Changing a helical minibinder against a DUF4327 family protein

The starting design is an 83-residue minibinder that lays two helices against a DUF4327 family protein from Oscillatoriales. All structures and binding effects here come from calculation, not experiment, and may be mistaken.

Target sequence: MIPTVTHPMVKLQRQVRSLVDSKIIKTTDRIWKISLLYGEEWAHWKQELLEFGFTMQDTIGDLLAVEAWDEE

Starting design: SLKKEIKRLEKLRDKLLKEAQKMFKNKVREIMKQLGVSSPSEKTMKEILKRAFKELEKPLKEYLKAFDKIDKAIKKLAKELNS

This is the structural model for those sequences.
């Protein structure tokens, strides 16, 4: 059986959901706010978000609402 | 040229983002020093982050305004470049 790799955006969503649940950030906050928490890793996540059509000005709620990432 | 102006705005946005990241990092370090912790637990780190966001609310709002203006300007110029 070939192991399945978790989509990287699912990992980001889980981390961001945890931050929202802990009340560190809100679903009404803009995505750029996450950059403050990720520091130097943010360049990677910014590139991934742009590839999937998100901008820094979209809300965290919009990011968390995605149920399926592009499989193809 | 329009391409040069877009590039200038992108560099400005990146510079401002790095400034905001440094400001936040410094605030976190400042709070850790006030609490006397160097390796906070997960729970303590969450409280530190909440306090940092609260204390920096005003300057972070100003950065958000600047990002919004820069992104709108880039969108306008990109549309002009492609028309």
């Amino acid at each position: 059986m070939i192991p399945t790799v978790t989509h990287p955006m699912v990992k980001l969503q889980r981390q961001v959901r945890s931050l929202v649940d802990s009340k560190i950030i809100k679903t009404t906050d803009r995505i750029w706010k996450i950059s403050l928490l990720y520091g130097e890793e943010w360049a990677h996540w910014k590139q991934e978000l742009l590839e999937f059509g998100f901008t820094m000005q979209d809300t965290i709620g919009d990011l968390l609402a995605v149920e399926a990432w592009d499989e193809e | 040229s329009l391409k040069k102006e877009i590039k200038r705005l992108e560099k400005l946005r990146d510079k401002l983002l790095k400034e905001a990241q440094k400001m936040f990092k410094n605030k976190v370090r400042e709070i850790m020093k006030q609490l006397g912790v160097s390796s906070p637990s997960e729970k303590t780190m969450k409280e530190i982050l909440k306090r940092a966001f609260k204390e920096l609310e005003k300057p972070l709002k100003e950065y958000l305004k600047a990002f919004d203006k820069i992104d709108k300007a880039i969108k306008k110029l990109a549309k002009e470049l492609n028309s």

On the binder's first helix, Phe24 rests against target Leu36 and Leu37, and Gln21 hydrogen bonds to the backbone of target Ser35. Binder Asp14 forms a salt bridge with target Lys46, which also has the like-charged binder Arg13 nearby.

Along the second helix, the binder's own Lys46 and Lys50 hydrogen bond to target Ser22. Binder Leu49 and Phe53 cover a largely nonpolar target patch around Ile24 and Leu37. Binder Leu60, Leu64 and Phe67 line target Trp32, and binder Asp71 hydrogen bonds to target Gln57. Every change below is in the binder, and each mutant is built on and compared with the best design so far.

The mutant with Leu17Gly and Phe53Gln is predicted to bind far worse. The model cannot place it reliably on the target. Phe53 had covered target Ile24, Ile25, Lys33, Leu36 and Leu37, and a polar glutamine is probably a poor substitute there. Leu17 only grazes the target, but glycine tends to loosen a helix, so either change could be responsible.

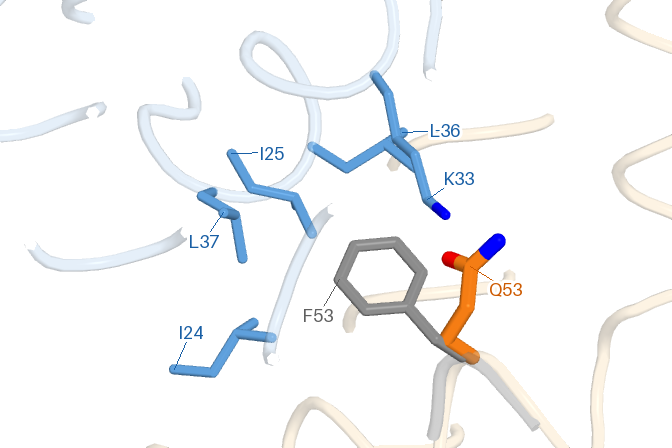
Phe53Gln laid onto the earlier design's pose near target Ile24, Leu36 and Leu37, with the old side chain gray, the new one orange and target residues blue. These views use one predicted model apiece and draw its polar contacts as dashes; the discussion ignores those that don't recur across predictions.

Phe67Glu is disfavored by the calculation. The phenyl ring on the second helix had lain against target Trp32, and with glutamate there the binding arrangement becomes uncertain. This is a lone change, and it suggests that a carboxylate cannot stand in for a ring at this edge of the tryptophan.

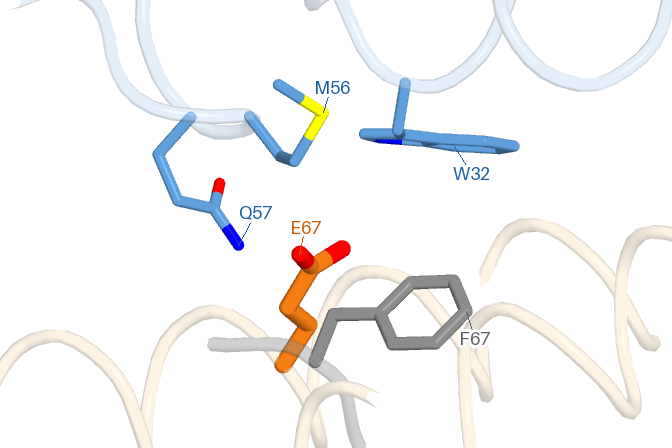
Phe67Glu with target Trp32, Met56 and Gln57.

With Lys75Arg, predicted binding is about the same. Neither side chain keeps up a contact with the target from this spot late in the second helix, and the positive charge is preserved. The starting design remains the best so far.

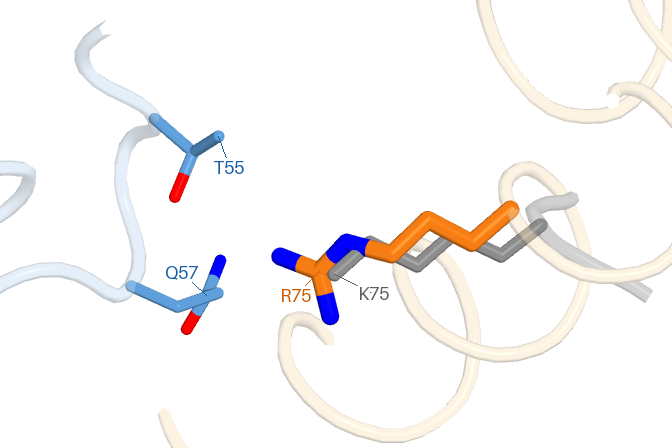
Lys75Arg with target Thr55 and Gln57.

Combining Ala20Tyr, Gln21Arg, Phe24Leu and Asp68Met gives a mutant that is far less likely to bind, by the model. No dependable complex emerges. The first three changes all face target Leu36, where a much larger residue at 20 could crowd the interface and a smaller one at 24 could leave a gap. The Gln21 hydrogen bond is also at risk, while Asp68 had only brushed target Gln57. These effects cannot be separated.

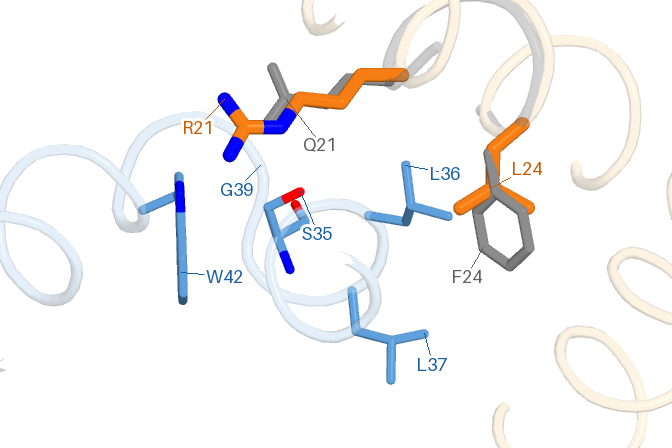
Gln21Arg and Phe24Leu laid onto the earlier design's pose near target Ser35, Leu36 and Leu37.

Arg13Gln with Leu60Met leaves predicted binding essentially unchanged. Glutamine removes the positive charge near target Lys46 but finds no lasting partner. Methionine meets target Trp32 and Leu36 just as leucine did, so position 60 seems to tolerate another flexible nonpolar chain. Binder Gln21 also reaches target Gly39 and binder Phe67 reaches target Met56, without net benefit, and the pair is not kept.

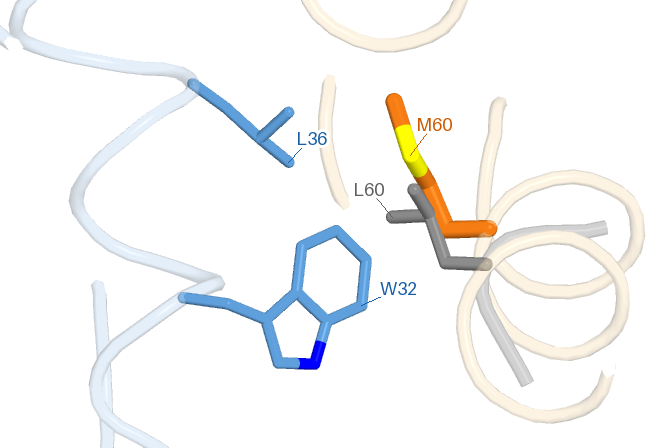
Leu60Met with target Trp32 and Leu36.

The calculation strongly disfavors the set Arg13His, Leu17Gln, Phe24Tyr and Leu60Val. It leaves the binder's position unresolved. Glutamine at 17 brings a polar group close to target Trp32 and Trp42, tyrosine adds a hydroxyl by target Leu36 and Leu37, and valine shortens the reach of position 60. Weaker nonpolar contact is a plausible cause, though no single change can be blamed.

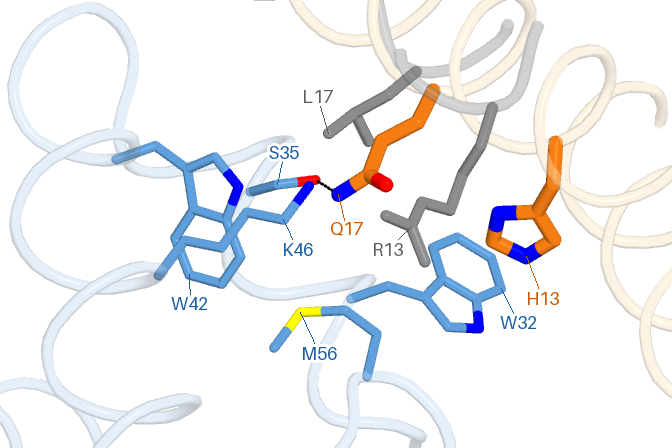
Leu17Gln and Arg13His with target Trp32, Trp42, Lys46 and Met56.

A mutant carrying Phe24Ile, Phe53Tyr, Leu64His and Asp68Thr is predicted to bind much worse. It too lacks a trustworthy placement. Both phenylalanines over target Leu36 and Leu37 are altered at once, one shrinking and the other gaining a hydroxyl, while the leucine beside target Arg30 and Trp32 becomes more polar. Isoleucine and threonine also branch close to the backbone, which suits helices poorly and may add to the cost.

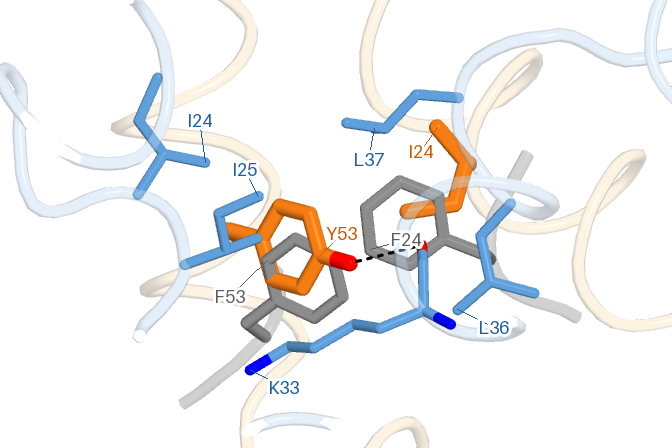
Phe53Tyr and Phe24Ile with target Ile24, Leu36 and Leu37.

Phe53Met together with Asp71His is predicted to bind better. Methionine keeps contact with target Lys33, Leu36 and Leu37 while letting go of Ile24 and Ile25. Histidine stays against target Gln57 without the aspartate's hydrogen bond. Elsewhere, binder Leu17 settles against target Trp32, and the binder's lysines loosen their hold on target Ser22. A flexible methionine may let the helices seat differently, but its share is not isolated. Both changes enter the best design so far.

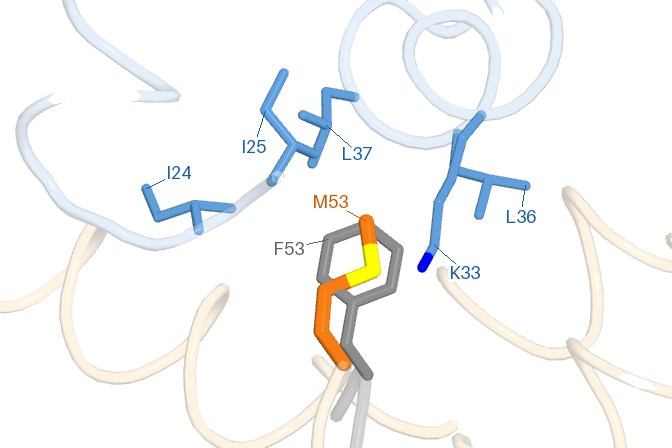
Phe53Met with target Ile24, Ile25, Lys33, Leu36 and Leu37.

By the model, Leu49Thr with Asp68Leu is far less likely to bind. The complex is no longer well defined. Leu49 had rested on target Ile24 and Leu37, which a short, polar threonine would probably cover poorly. Asp68, which forms a salt bridge with target Arg30 in the best design so far, loses its charge at the same time.

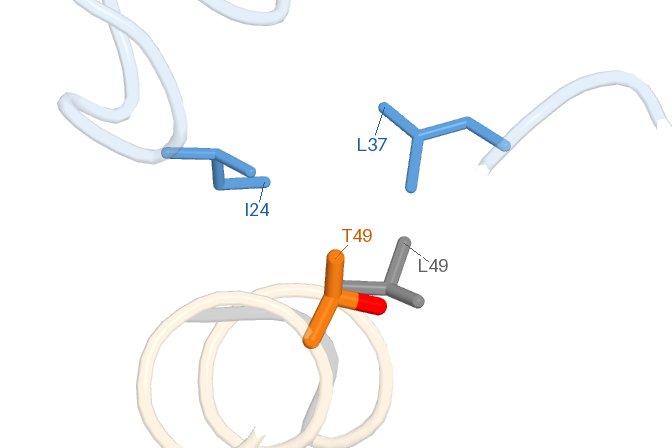
Leu49Thr with target Ile24 and Leu37.

Leu49Lys and Phe67Val are heavily disfavored by the calculation. Again it settles on no credible arrangement. Lysine brings a charge to the nonpolar pair of target Ile24 and Leu37, and valine removes the ring beside target Trp32. Both ends of the interface may suffer.

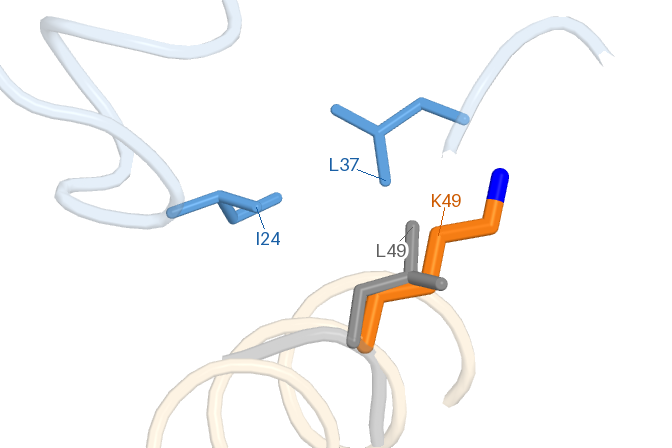
Leu49Lys with target Ile24 and Leu37.

With Asp14Ser, Ala20Pro, Met53Asp and Phe67Leu, the binder is predicted to bind far worse. Its contacts cannot be read with confidence, but several hazards are apparent. Serine cannot make the salt bridge to target Lys46, proline disrupts the first helix, aspartate puts a charge against target Leu36 and Leu37, and leucine replaces the ring by target Trp32. The result does not say which matters most.

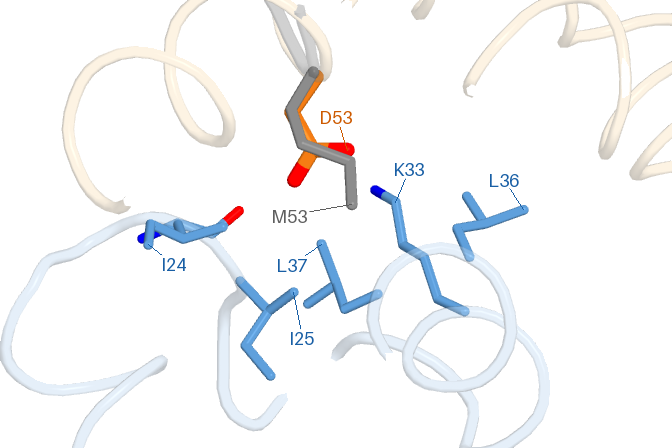
Met53Asp laid onto the earlier design's pose near target Lys33, Leu36 and Leu37.

Leu64Glu is favored by the calculation. The glutamate still lies along target Arg30 and Trp32, as leucine did, and adds a salt bridge to the arginine. Binder Leu60 also picks up target Lys33. The likely advantage is that glutamate's carbon stem preserves the contact while its tip complements the target's charge. The same residue was disfavored at 67, one helical turn away, so placement matters. This mutant becomes the best design so far.

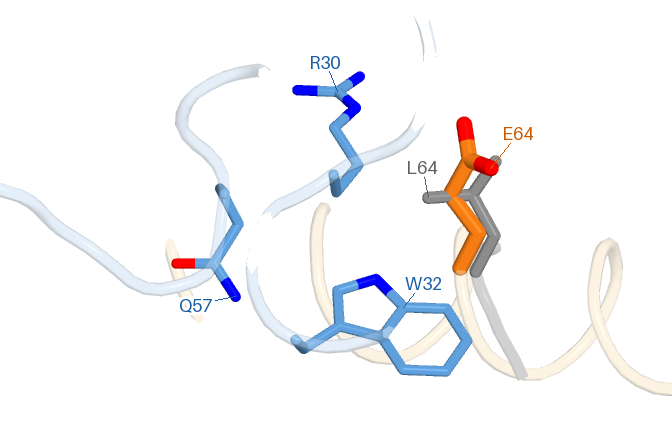
Leu64Glu with target Arg30, Trp32 and Gln57.

The pair Asp14Arg and Phe67Tyr is predicted to bind worse. Reversing the charge at 14 removes the salt bridge with target Lys46, and the arginine finds no stable replacement. Tyrosine at 67 leaves target Trp32 for Met56 and Gln57. Either loss could account for the decline, and neither change is kept.

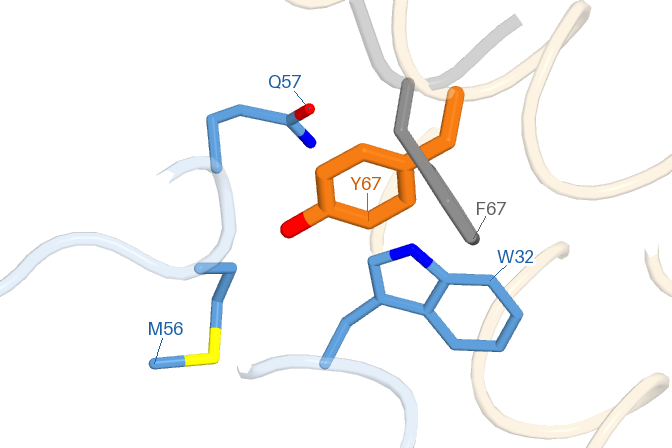
Phe67Tyr with target Trp32, Met56 and Gln57.

Gln21Leu plus Met53Leu makes binding far less likely, by the model. Leucine at 21 still touches target Leu36 but cannot hydrogen bond to Ser35. Leucine at 53 meets target Ile24 instead of Leu36 and Leu37. Binder Leu17, Leu49 and Leu60 lose their respective contacts with target Trp32, Ile24 and Lys33, and a new hydrogen bond from binder Lys46 to target Ser18 does not compensate. Nonpolar character alone is apparently not enough at this pair of positions.

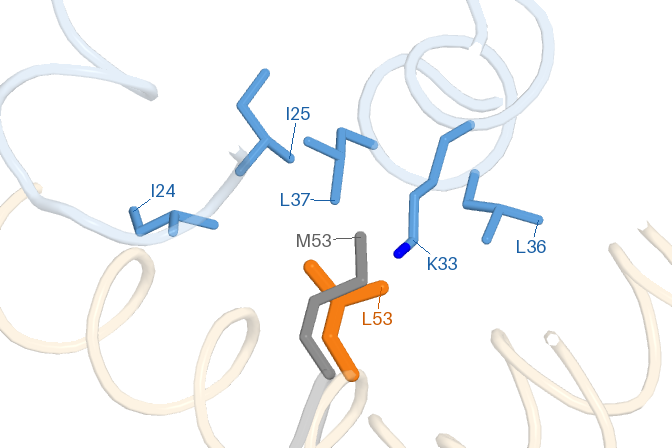
Met53Leu with target Ile24, Leu36 and Leu37.

The mutant with Arg13Tyr and Leu49Phe is more likely to bind, by the model. Where arginine had sat near the like charge of target Lys46, tyrosine lies against target Met56 and Gln57 and hydrogen bonds to the latter. Phenylalanine offers a broader nonpolar face to target Ile24 and Leu37. Binder Lys46 gains a hydrogen bond to target Ser18, while the salt bridge from binder Asp68 to target Arg30 is among the contacts lost. The earlier mutant containing Arg13Gln gained nothing, so the new contacts probably matter more than removing the charge. Both changes are carried forward, with the credit undivided.

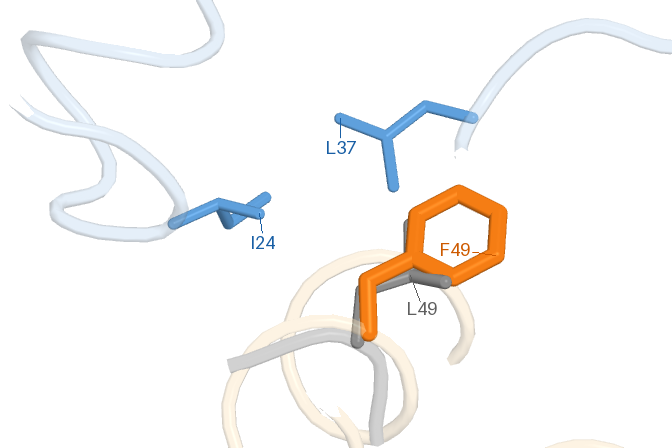
Leu49Phe with target Ile24 and Leu37.

Leu17Met, Phe67His, Asp68Glu and Lys76Arg together are predicted to bind better. Leucine at 17 had contacted only target Trp32, whereas methionine extends to Ser35, Trp42 and Lys46 as well. Histidine keeps a ring against Trp32. Position 68 still only skims target Gln57, and 76 stays out of contact. Binder Tyr13 and Ala20 also meet Trp32 as Leu60 leaves it, and the hydrogen bond from binder Gln21 moves to the backbone of target Ser35. Methionine's reach is a tempting explanation, but it is not tested alone. All four changes join the best design so far.

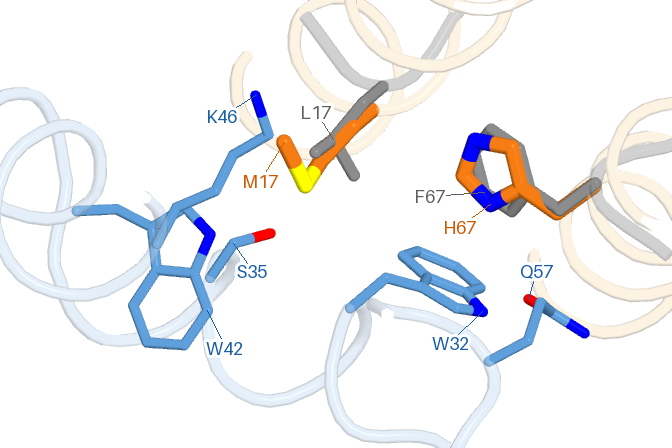
Leu17Met and Phe67His with target Trp32, Ser35, Trp42 and Lys46.

The calculation disfavors Lys4Arg with Glu64Gln. Position 4 has no sustained target contact with either residue. Glutamine at 64 retains the glutamate's hydrogen bonds to target Trp32 and Gln57 and lies against the tryptophan, but leaves Arg30. Binder Tyr13 also loses Trp32, and binder Met17 loses target Trp42 and Lys46. This is consistent with a preference for negative charge near Arg30, and the pair is dropped.

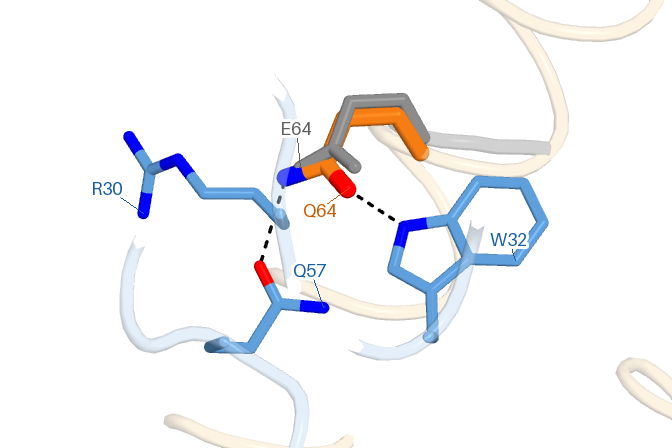
Glu64Gln with target Arg30, Trp32 and Gln57.

Leu60Val and Tyr63Val yield a mutant predicted to bind worse. The valines keep the same partners, target Leu36 for 60 and target Trp32 for 63. Across the interface, however, binder Tyr13 loses its contacts with target Trp32 and Met56 and its hydrogen bond to Gln57, despite gains by binder Glu64 and His67. The smaller side chains may let the helices shift in a way that displaces Tyr13.

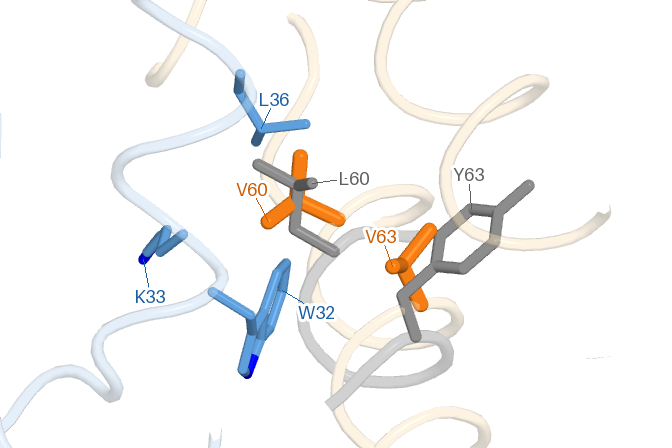
Leu60Val and Tyr63Val with target Trp32, Lys33 and Leu36.

The best design overall carries Arg13Tyr, Leu17Met, Leu49Phe, Phe53Met, Leu64Glu, Phe67His, Asp68Glu, Asp71His and Lys76Arg. It is predicted to bind far better than the start, and its modelled interface is a confident one.

Final design: SLKKEIKRLEKLYDKLMKEAQKMFKNKVREIMKQLGVSSPSEKTMKEIFKRAMKELEKPLKEYEKAHEKIHKAIKRLAKELNS

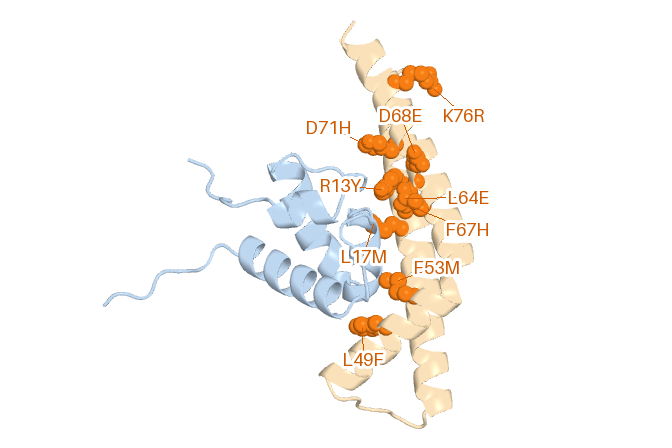
The whole final complex, with the target pale blue, the binder pale orange and side chains that differ from the start as orange spheres.

For this target, the predictions favor nonpolar cover over its Ile24, Leu36 and Leu37, supplied by binder Phe24, Phe49, Met53 and Leu60. They also favor surrounding target Trp32 from both helices, with binder Tyr13, a long flexible Met17, a small Ala20, and rings at 63 and 67. Around these patches, the favored polar partners are binder Asp14 for target Lys46, Gln21 for the backbone of target Ser35, and Glu64 near target Arg30, where it hydrogen bonds to Trp32 and Gln57. Binder Tyr13 and His71 complete the contact with target Gln57.

The calculations argue against glutamate at 67 and, less directly, against polar or charged residues at 49 and 53, reversed charge at 14, smaller side chains at 24 and 63, and glycine or proline in the first helix. The single changes at 64 and 67 give the clearest guidance, while the other preferences are inferred from mutants with several changes at once.